# A nanobody against a Stappiaceae DUF2384 protein

The target is a DUF2384 domain-containing protein from Stappiaceae, and the sequence used may be just one domain of it.

Target sequence: MTTSQADSDLFWNHVRAVGRRLEAHFRPEKSMEWVCTPHPELGNRAPAALVAQGRVELVLELIDKMDERS

The binder is a 118-residue nanobody (VHH).

Starting design: QVQLVESGGGLVQAGGSLRLSCVVSGSVPSNTISGWYRQAPGKQRELVAAIIGSTAAEYVDSVKGRFTISKDNAKKTVYLQMNSLKPEDTADYFCNLRTMSGYAFDVWGQGTQVTVSS

This is the structural model for those sequences.
Amino acid sequence: MTTSQADSDLFWNHVRAVGRRLEAHFRPEKSMEWVCTPHPELGNRAPAALVAQGRVELVLELIDKMDERS
Amino acid sequence: QVQLVESGGGLVQAGGSLRLSCVVSGSVPSNTISGWYRQAPGKQRELVAAIIGSTAAEYVDSVKGRFTISKDNAKKTVYLQMNSLKPEDTADYFCNLRTMSGYAFDVWGQGTQVTVSS
């Protein structure tokens, strides 16, 4: 895989990692709503914005906290 | 069945602008992510832009500040506004839809050629 191909796959892989983790909590339509909604623990940023900025680890960490609370 | 039809490509002078459209027919899953890819002759297809929801966009570095991805859900259309075009932007541009969490839905258009002359 070339460098530019790897960069493209990295974004997609990050999106999919978030989506798969959310399947334990939400139906598809609710998952999209969740990633597009600002969250106080993310400084009122939407999870989708963080994924687009390459900050997917913050989003995954938040989802892990949801697992602990459920 | 879902189909994607791209339009808006063509020949344009360097520094010019084009707006690509991708019209989506059929029903798509609610967790669908929209993207634009491009492929220049002899090169691999690369992600140009993707949008999560309506506002969270990611771009390849070489187009940041020049290209904007957007969508109009009422028209079922995904757009790529391309400004300050350069000859290295010359490629076939492809619209792509994929689900956020699964591989079962991954649809491509036929492409629209963009040629930027110096």

The site is almost entirely helical. Target F11, W12, V15, M32, V35, A48, V51 and A52 provide a hydrophobic surface, with target R16, R20 and E23 forming a charged stretch nearby. All structures and effects on binding described here are computed predictions, not laboratory measurements.

Residues are numbered sequentially along each chain, not by an antibody scheme. Every mutation is in the binder, and each design is made from, and compared with, the best design so far.

## CDR2 and the hydrophobic surface

I52→S brings a large predicted loss. In the starting design, binder I52 rests against target F11, A48 and V51. With serine, the complex cannot be modelled reliably, so there are no new contacts to read. A small polar side chain probably leaves this hydrophobic patch unfilled, and isoleucine stays.

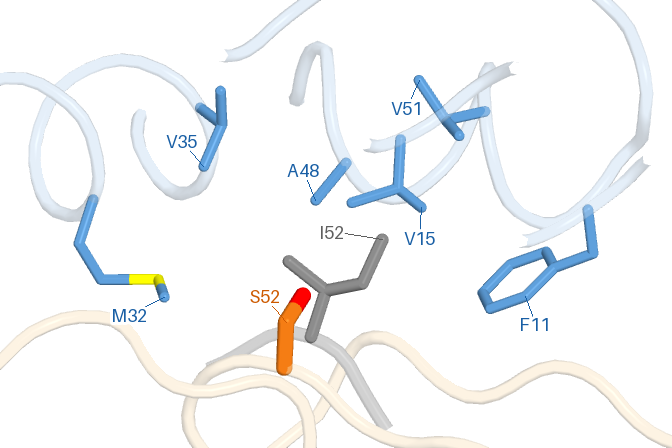
Binder I52→S, laid onto the earlier pose near target F11, A48 and V51, with the old side chain gray, the new one orange and target residues blue. The close-ups each come from a single predicted structure, whose polar contacts are dashed; some don't hold up in repeat predictions, and the text doesn't count them.

A50→Y, G53→R and R98→K together are predicted to impair binding. Binder Y50 keeps the alanine's contact with target F11, reaches A52 and hydrogen-bonds to the backbone of A48. Binder R53 lies against target M32, E33 and C36, where glycine made little contact, and binder K98 stays on target W12.

The pose shifts, however. Binder I52 leaves target F11 and picks up M32, V35 and C36, binder I33 loses target V15, and binder S30 loses its hydrogen bond to the target E29 backbone. The added CDR2 bulk may push the nanobody out of place, but no single mutation can be blamed, and none is kept.

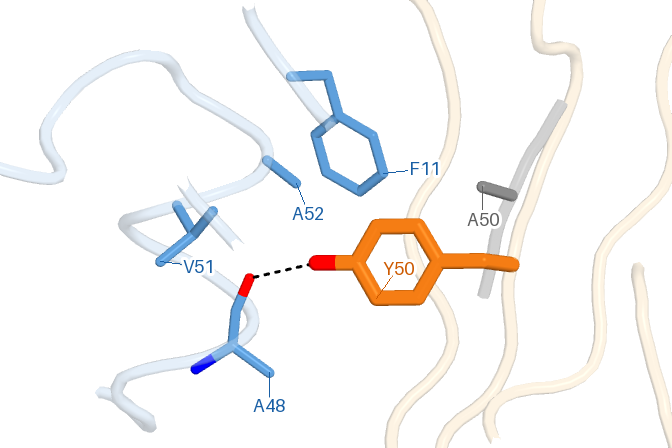
Binder A50→Y with target F11, A48, V51 and A52.

## CDR3 at target W12 and R16

R98→Q gives a predicted gain and becomes the best design so far. Like the arginine, binder Q98 lies against target W12, but it also hydrogen-bonds to target R16. The backbones of binder T99 and M100 now bond to R16 too, while binder Y103 gives up its own bond to it and binder S101 leaves target G19. Replacing a positive charge with a neutral amide plausibly lets the target's arginine settle against the loop.

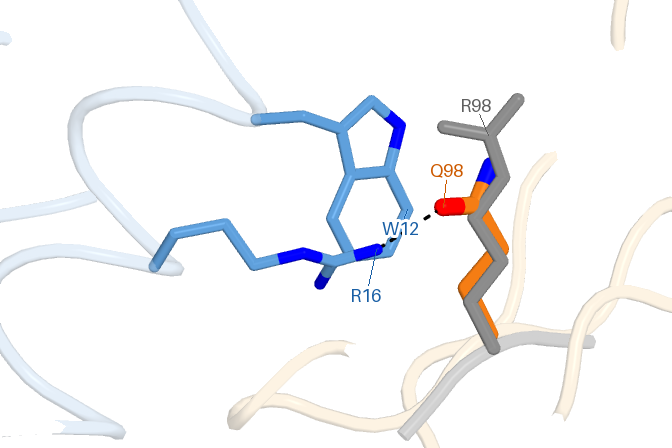
Binder R98→Q with target W12 and R16.

The predicted effect of Q98→I is strongly negative, and no dependable binding arrangement emerges. Isoleucine cannot reproduce the glutamine's hydrogen bond to target R16, and its branched shape may fit poorly beside target W12. Both explanations are inferences, and glutamine is retained.

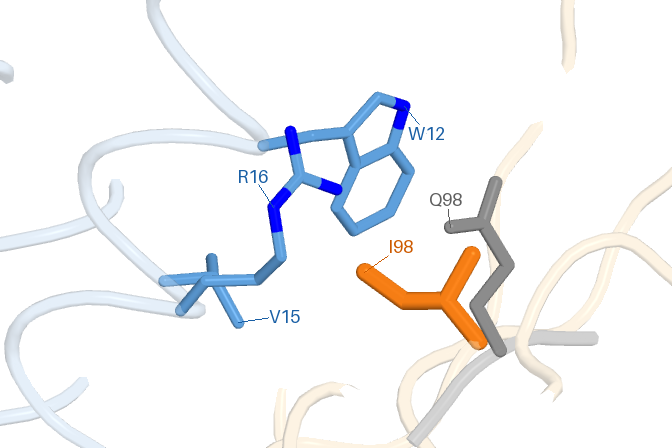
Binder Q98→I with target W12, V15 and R16.

## Around target F11 and along CDR3

E58→Y, in CDR2, is predicted to improve binding and is carried forward. The tyrosine touches the same target residues as the glutamate, F11 and A52, but an aromatic ring probably suits these nonpolar neighbours better than a carboxylate does. Elsewhere, binder V60 meets target S4, and binder D61 comes close to target D7, a pairing of like charges that does not cancel the gain.

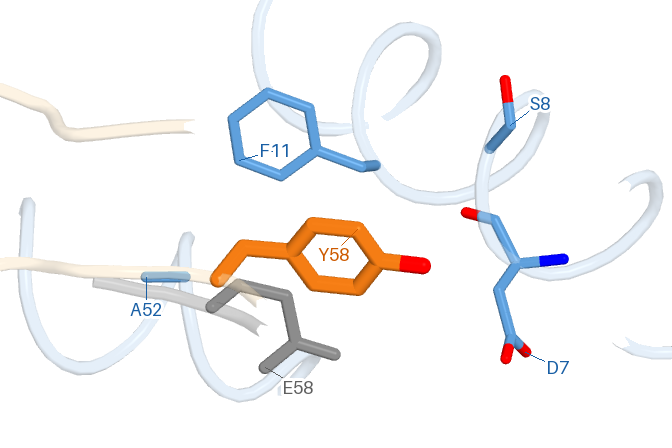
Binder E58→Y with target D7, S8, F11 and A52.

M100→L leaves predicted binding about the same. The methionine contacts target V15, S31, M32 and V35, and its backbone bonds to R16. Leucine keeps S31 and V35 and adds G19, but loses the rest. Meanwhile binder S30 bonds to the target E29 backbone and binder N31 reaches target M32. These changes may offset one another, and methionine stays.

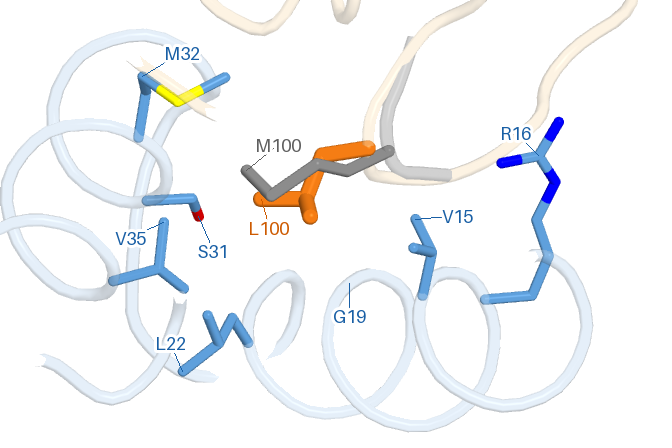
Binder M100→L with target V15, G19, S31, M32 and V35.

With Q98→Y comes a predicted loss. The ring still contacts target W12, but the hydrogen bonds to target R16 from this side chain and from the binder T99 and M100 backbones disappear. Binder M100 also leaves target V15. New contacts from binder N31 to target M32 and binder L47 to target W12 do not compensate. Tyrosine seems too bulky to preserve the arrangement around R16, and it is dropped.

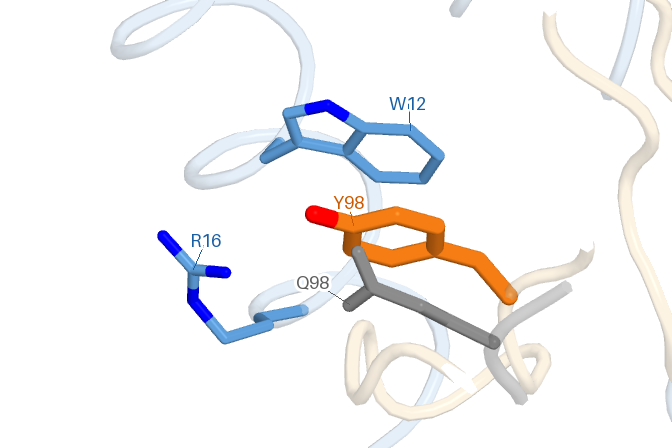
Binder Q98→Y with target W12 and R16.

G102→Q makes no appreciable predicted difference. The glycine only grazes target R16, whereas the glutamine hydrogen-bonds to target R20, and the binder S101 backbone loses its bond to that same residue. This looks like an even exchange. Further bonds, from binder S30 to the target E29 backbone and binder Q44 to target Q5, bring no net benefit, so glycine remains.

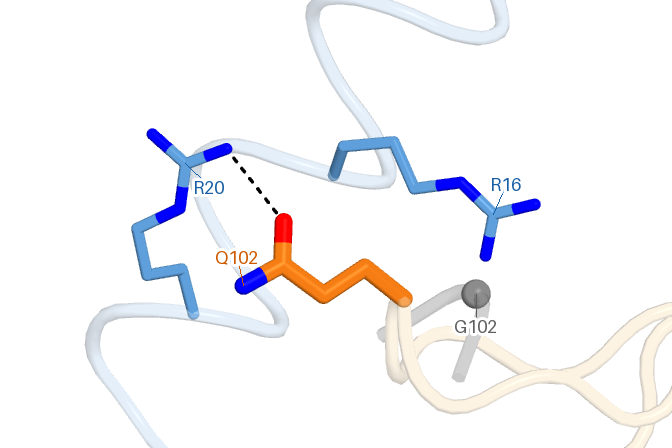
Binder G102→Q with target R16 and R20.

For A57→F, in CDR2, the predicted effect is neutral. Both alanine and phenylalanine merely brush target A52, so the ring apparently finds no surface to cover. Binder I52 loses its contact with target V51 at no evident cost, and the mutation is not kept.

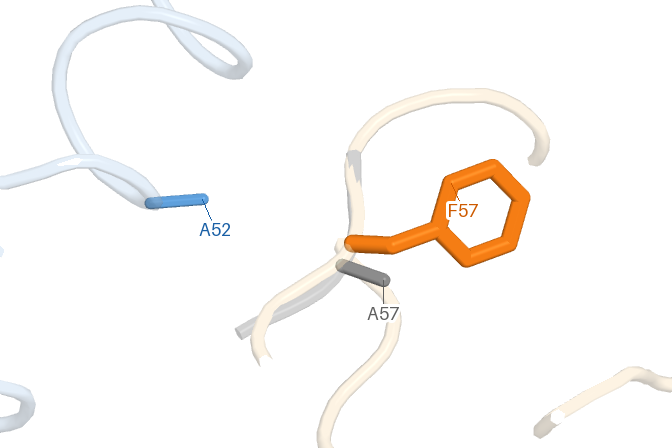
Binder A57→F with target A52.

## The rim from target R20 to P28

S101→R produces neither a predicted gain nor a loss. The serine hydrogen-bonds to target E23 and, through its backbone, to target R20. Arginine forms a salt bridge with E23 but loses the R20 bond, while binder M100 leaves target V35 and binder N31 gains target M32. A salt bridge at an exposed edge competes with water and may be worth little more than the bonds it replaces. Serine is retained.

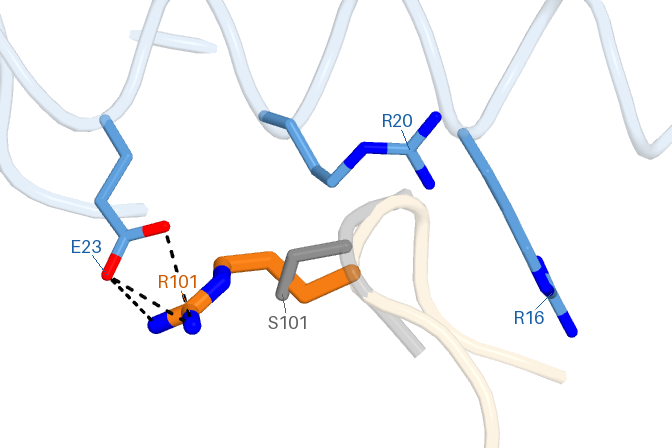
Binder S101→R with target R16, R20 and E23.

N31→D, S101→T and Y103→G together yield a predicted gain, and all three enter the best design so far. Binder D31 touches target P28, as the asparagine did. Binder T101 keeps the backbone bond to target R20 and gives up the serine's hydrogen bond to E23, but fits against G19, R20 and E23. Binder Y103 had been lying on target R20 and E23, whereas glycine makes no lasting contact. Binder V60 also leaves target S4.

Threonine's extra methyl group may fit the helix more closely, with the tyrosine's removal making room, and aspartate may suit the target's nearby arginines. No design separates these effects, so the credit belongs to the set.

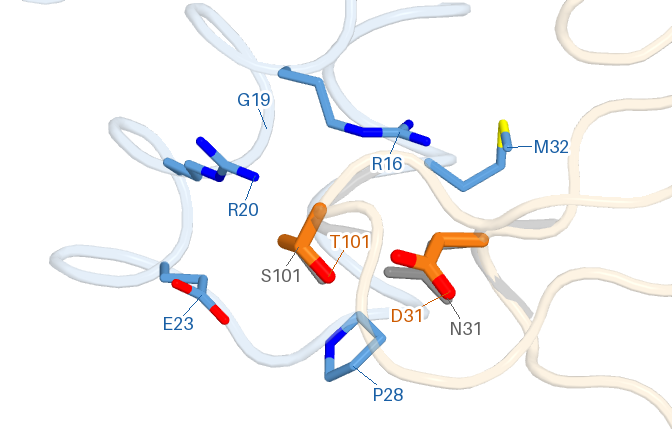
Binder S101→T and N31→D with target G19, R20, E23 and P28.

In this new background, M100→L again has no clear predicted effect. Leucine once more holds target S31 and V35 and adds G19, giving up V15, M32 and the backbone bond to R16. Binder S30 gains its bond to the target E29 backbone, while binder L47 loses its backbone bond to target S8 and binder T101 loses side-on contact with target R20. The pocket appears to accept either hydrophobic residue, and methionine stays.

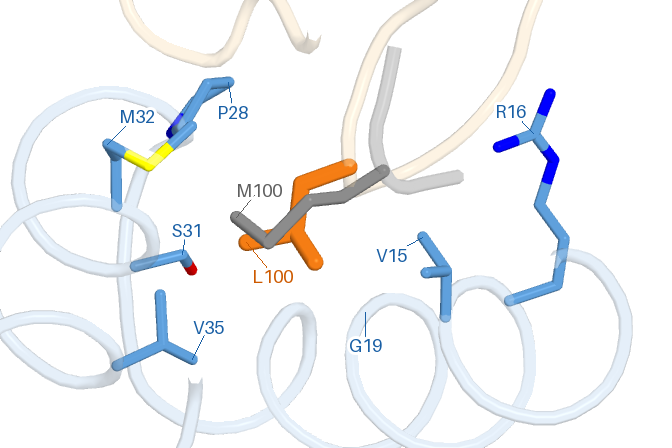
Binder M100→L with target V15, G19, S31, M32 and V35.

## CDR1 and CDR2 along the target F11 helix

I33→V is predicted to leave binding essentially unchanged. The CDR1 isoleucine contacts target W12 and V15, while valine contacts F11 and W12. The binder M100 backbone loses its bond to target R16. Valine shares isoleucine's branching next to the backbone, which may explain why it is tolerated, but it offers no reason to switch.

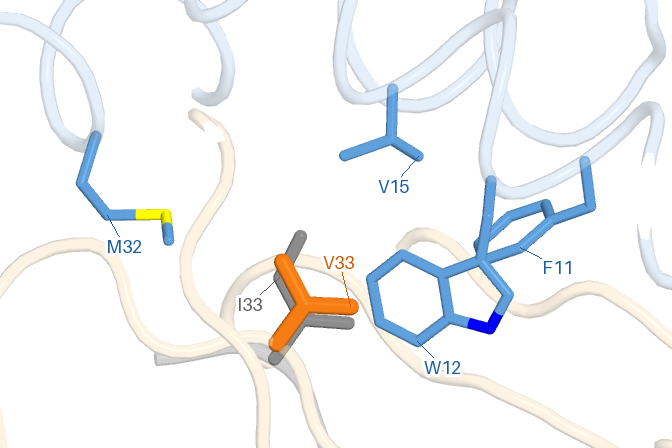
Binder I33→V with target F11, W12 and V15.

T32→N is also neutral in its predicted effect and is not adopted. Neither side chain does more than skim target M32, suggesting that this position contributes little directly. The bond from the binder M100 backbone to target R16 again disappears without an evident penalty.

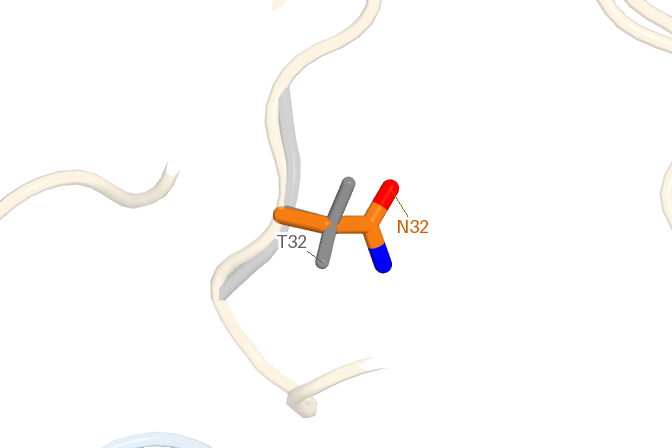
Binder T32→N, with no target residue close enough to be drawn.

The combination of A57→I, Y58→F and Q98→N results in a predicted loss and is set aside. Binder I57, like alanine, hardly reaches target A52. Binder F58 keeps target F11 but loses the tyrosine's contact with A52, and binder I52 loses target V51. Binder N98 preserves both the contact with target W12 and the hydrogen bond to R16. A looser CDR2 fit or the shorter amide could be responsible, but their contributions cannot be separated.

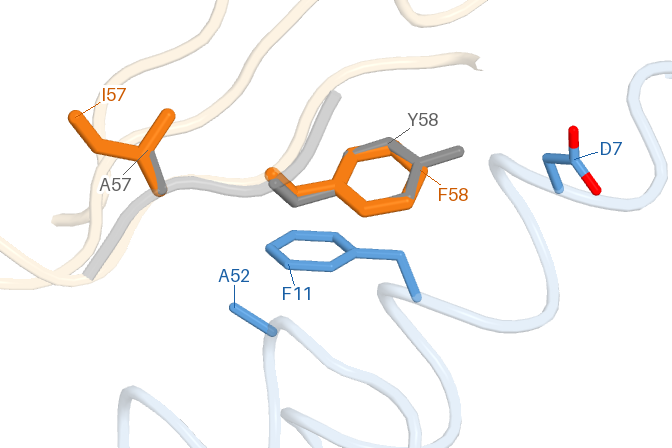
Binder Y58→F and A57→I with target D7, F11 and A52.

I33→L is predicted to impair binding, so isoleucine stays. Leucine keeps target W12 and V15 and even adds F11, so the contacts do not explain the result. It branches farther from the backbone than isoleucine or valine, and that shape may sit less comfortably here.

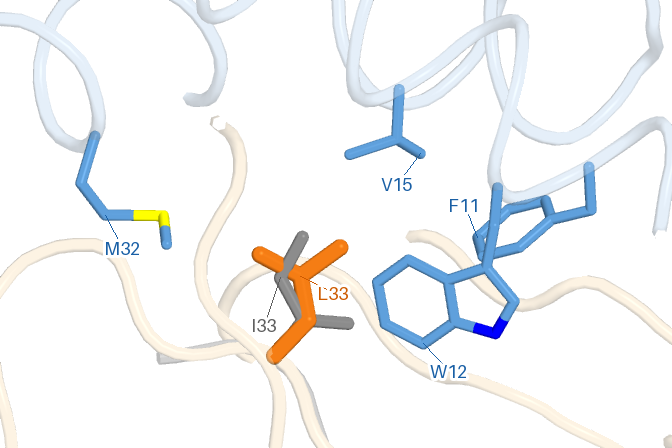
Binder I33→L with target F11, W12, V15 and M32.

A57→K, Y58→V and G102→W together cause a large predicted loss and are discarded. Binder K57 remains at the fringe of target A52. Binder V58 still touches target F11 and A52, though with a much smaller side chain than tyrosine. Binder W102 leans on target R16, which glycine only grazed. The binder M100 backbone bond to target R16 and the binder T101 side-on contact with target R20 are lost, while binder S30 bonds to the target E29 backbone.

Those peripheral changes also occur in neutral designs. Poorer coverage of target F11 or crowding at R16 is a likelier cause, though neither is isolated.

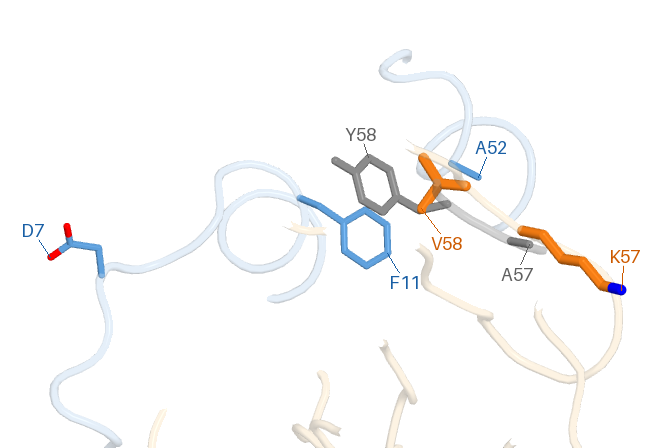
Binder Y58→V and A57→K with target D7, F11 and A52.

For I33→M, the predicted effect is negative, and isoleucine is kept. Methionine preserves the contacts with target W12 and V15, but the backbones of both binder T99 and M100 lose their bonds to target R16. Binder A50 gains target W12 and binder S30 bonds to the target E29 backbone, without making up the difference. The longer, flexible side chain may disturb the neighbouring CDR3, which fits a preference for compact, β-branched residues here.

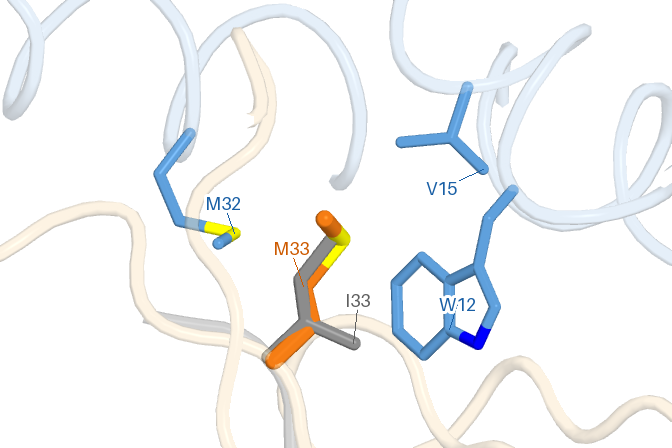
Binder I33→M with target W12, V15 and M32.

## What this target wants from a binder

The best design overall carries N31→D, E58→Y, R98→Q, S101→T and Y103→G. It shows a large predicted gain over the start, and its interface is modelled with confidence.

Final design: QVQLVESGGGLVQAGGSLRLSCVVSGSVPSDTISGWYRQAPGKQRELVAAIIGSTAAYYVDSVKGRFTISKDNAKKTVYLQMNSLKPEDTADYFCNLQTMTGGAFDVWGQGTQVTVSS

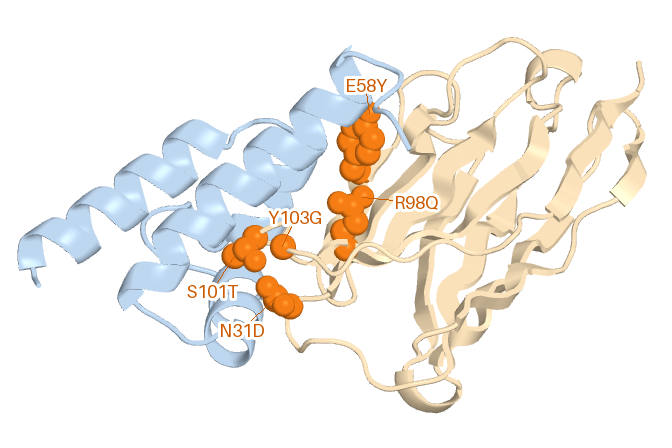
The whole final complex, with the target pale blue, the binder pale orange and the side chains that differ from the start as orange spheres.

The predictions favor hydrophobic coverage of target F11 and its neighbours. Binder L47, A50, I52 and Y58 surround that ring, with I52 also reaching target M32, A48 and V51. Tyrosine is preferred to glutamate at binder position 58. Binder position 33, against target W12 and V15, favors isoleucine or valine, while position 100, beside target S31 and V35, accepts methionine or leucine.

At target W12 and R16, the predictions favor glutamine at binder position 98, a neutral side chain that touches the tryptophan and hydrogen-bonds to the arginine alongside the CDR3 backbone. Binder Y37, in the framework, also hydrogen-bonds to target W12. At the rim, binder T101 is favored as a set with D31 and G103.

The predictions argue against serine at binder position 52, arginine, isoleucine or tyrosine at 98, and leucine or methionine at 33. Enlarging several interface side chains at once also looks risky. Single mutations at binder positions 32 and 57, a new hydrogen bond to target R20 and a salt bridge to target E23 bring no predicted benefit. The fit of the central side chains appears to matter more than extra contacts at the edge.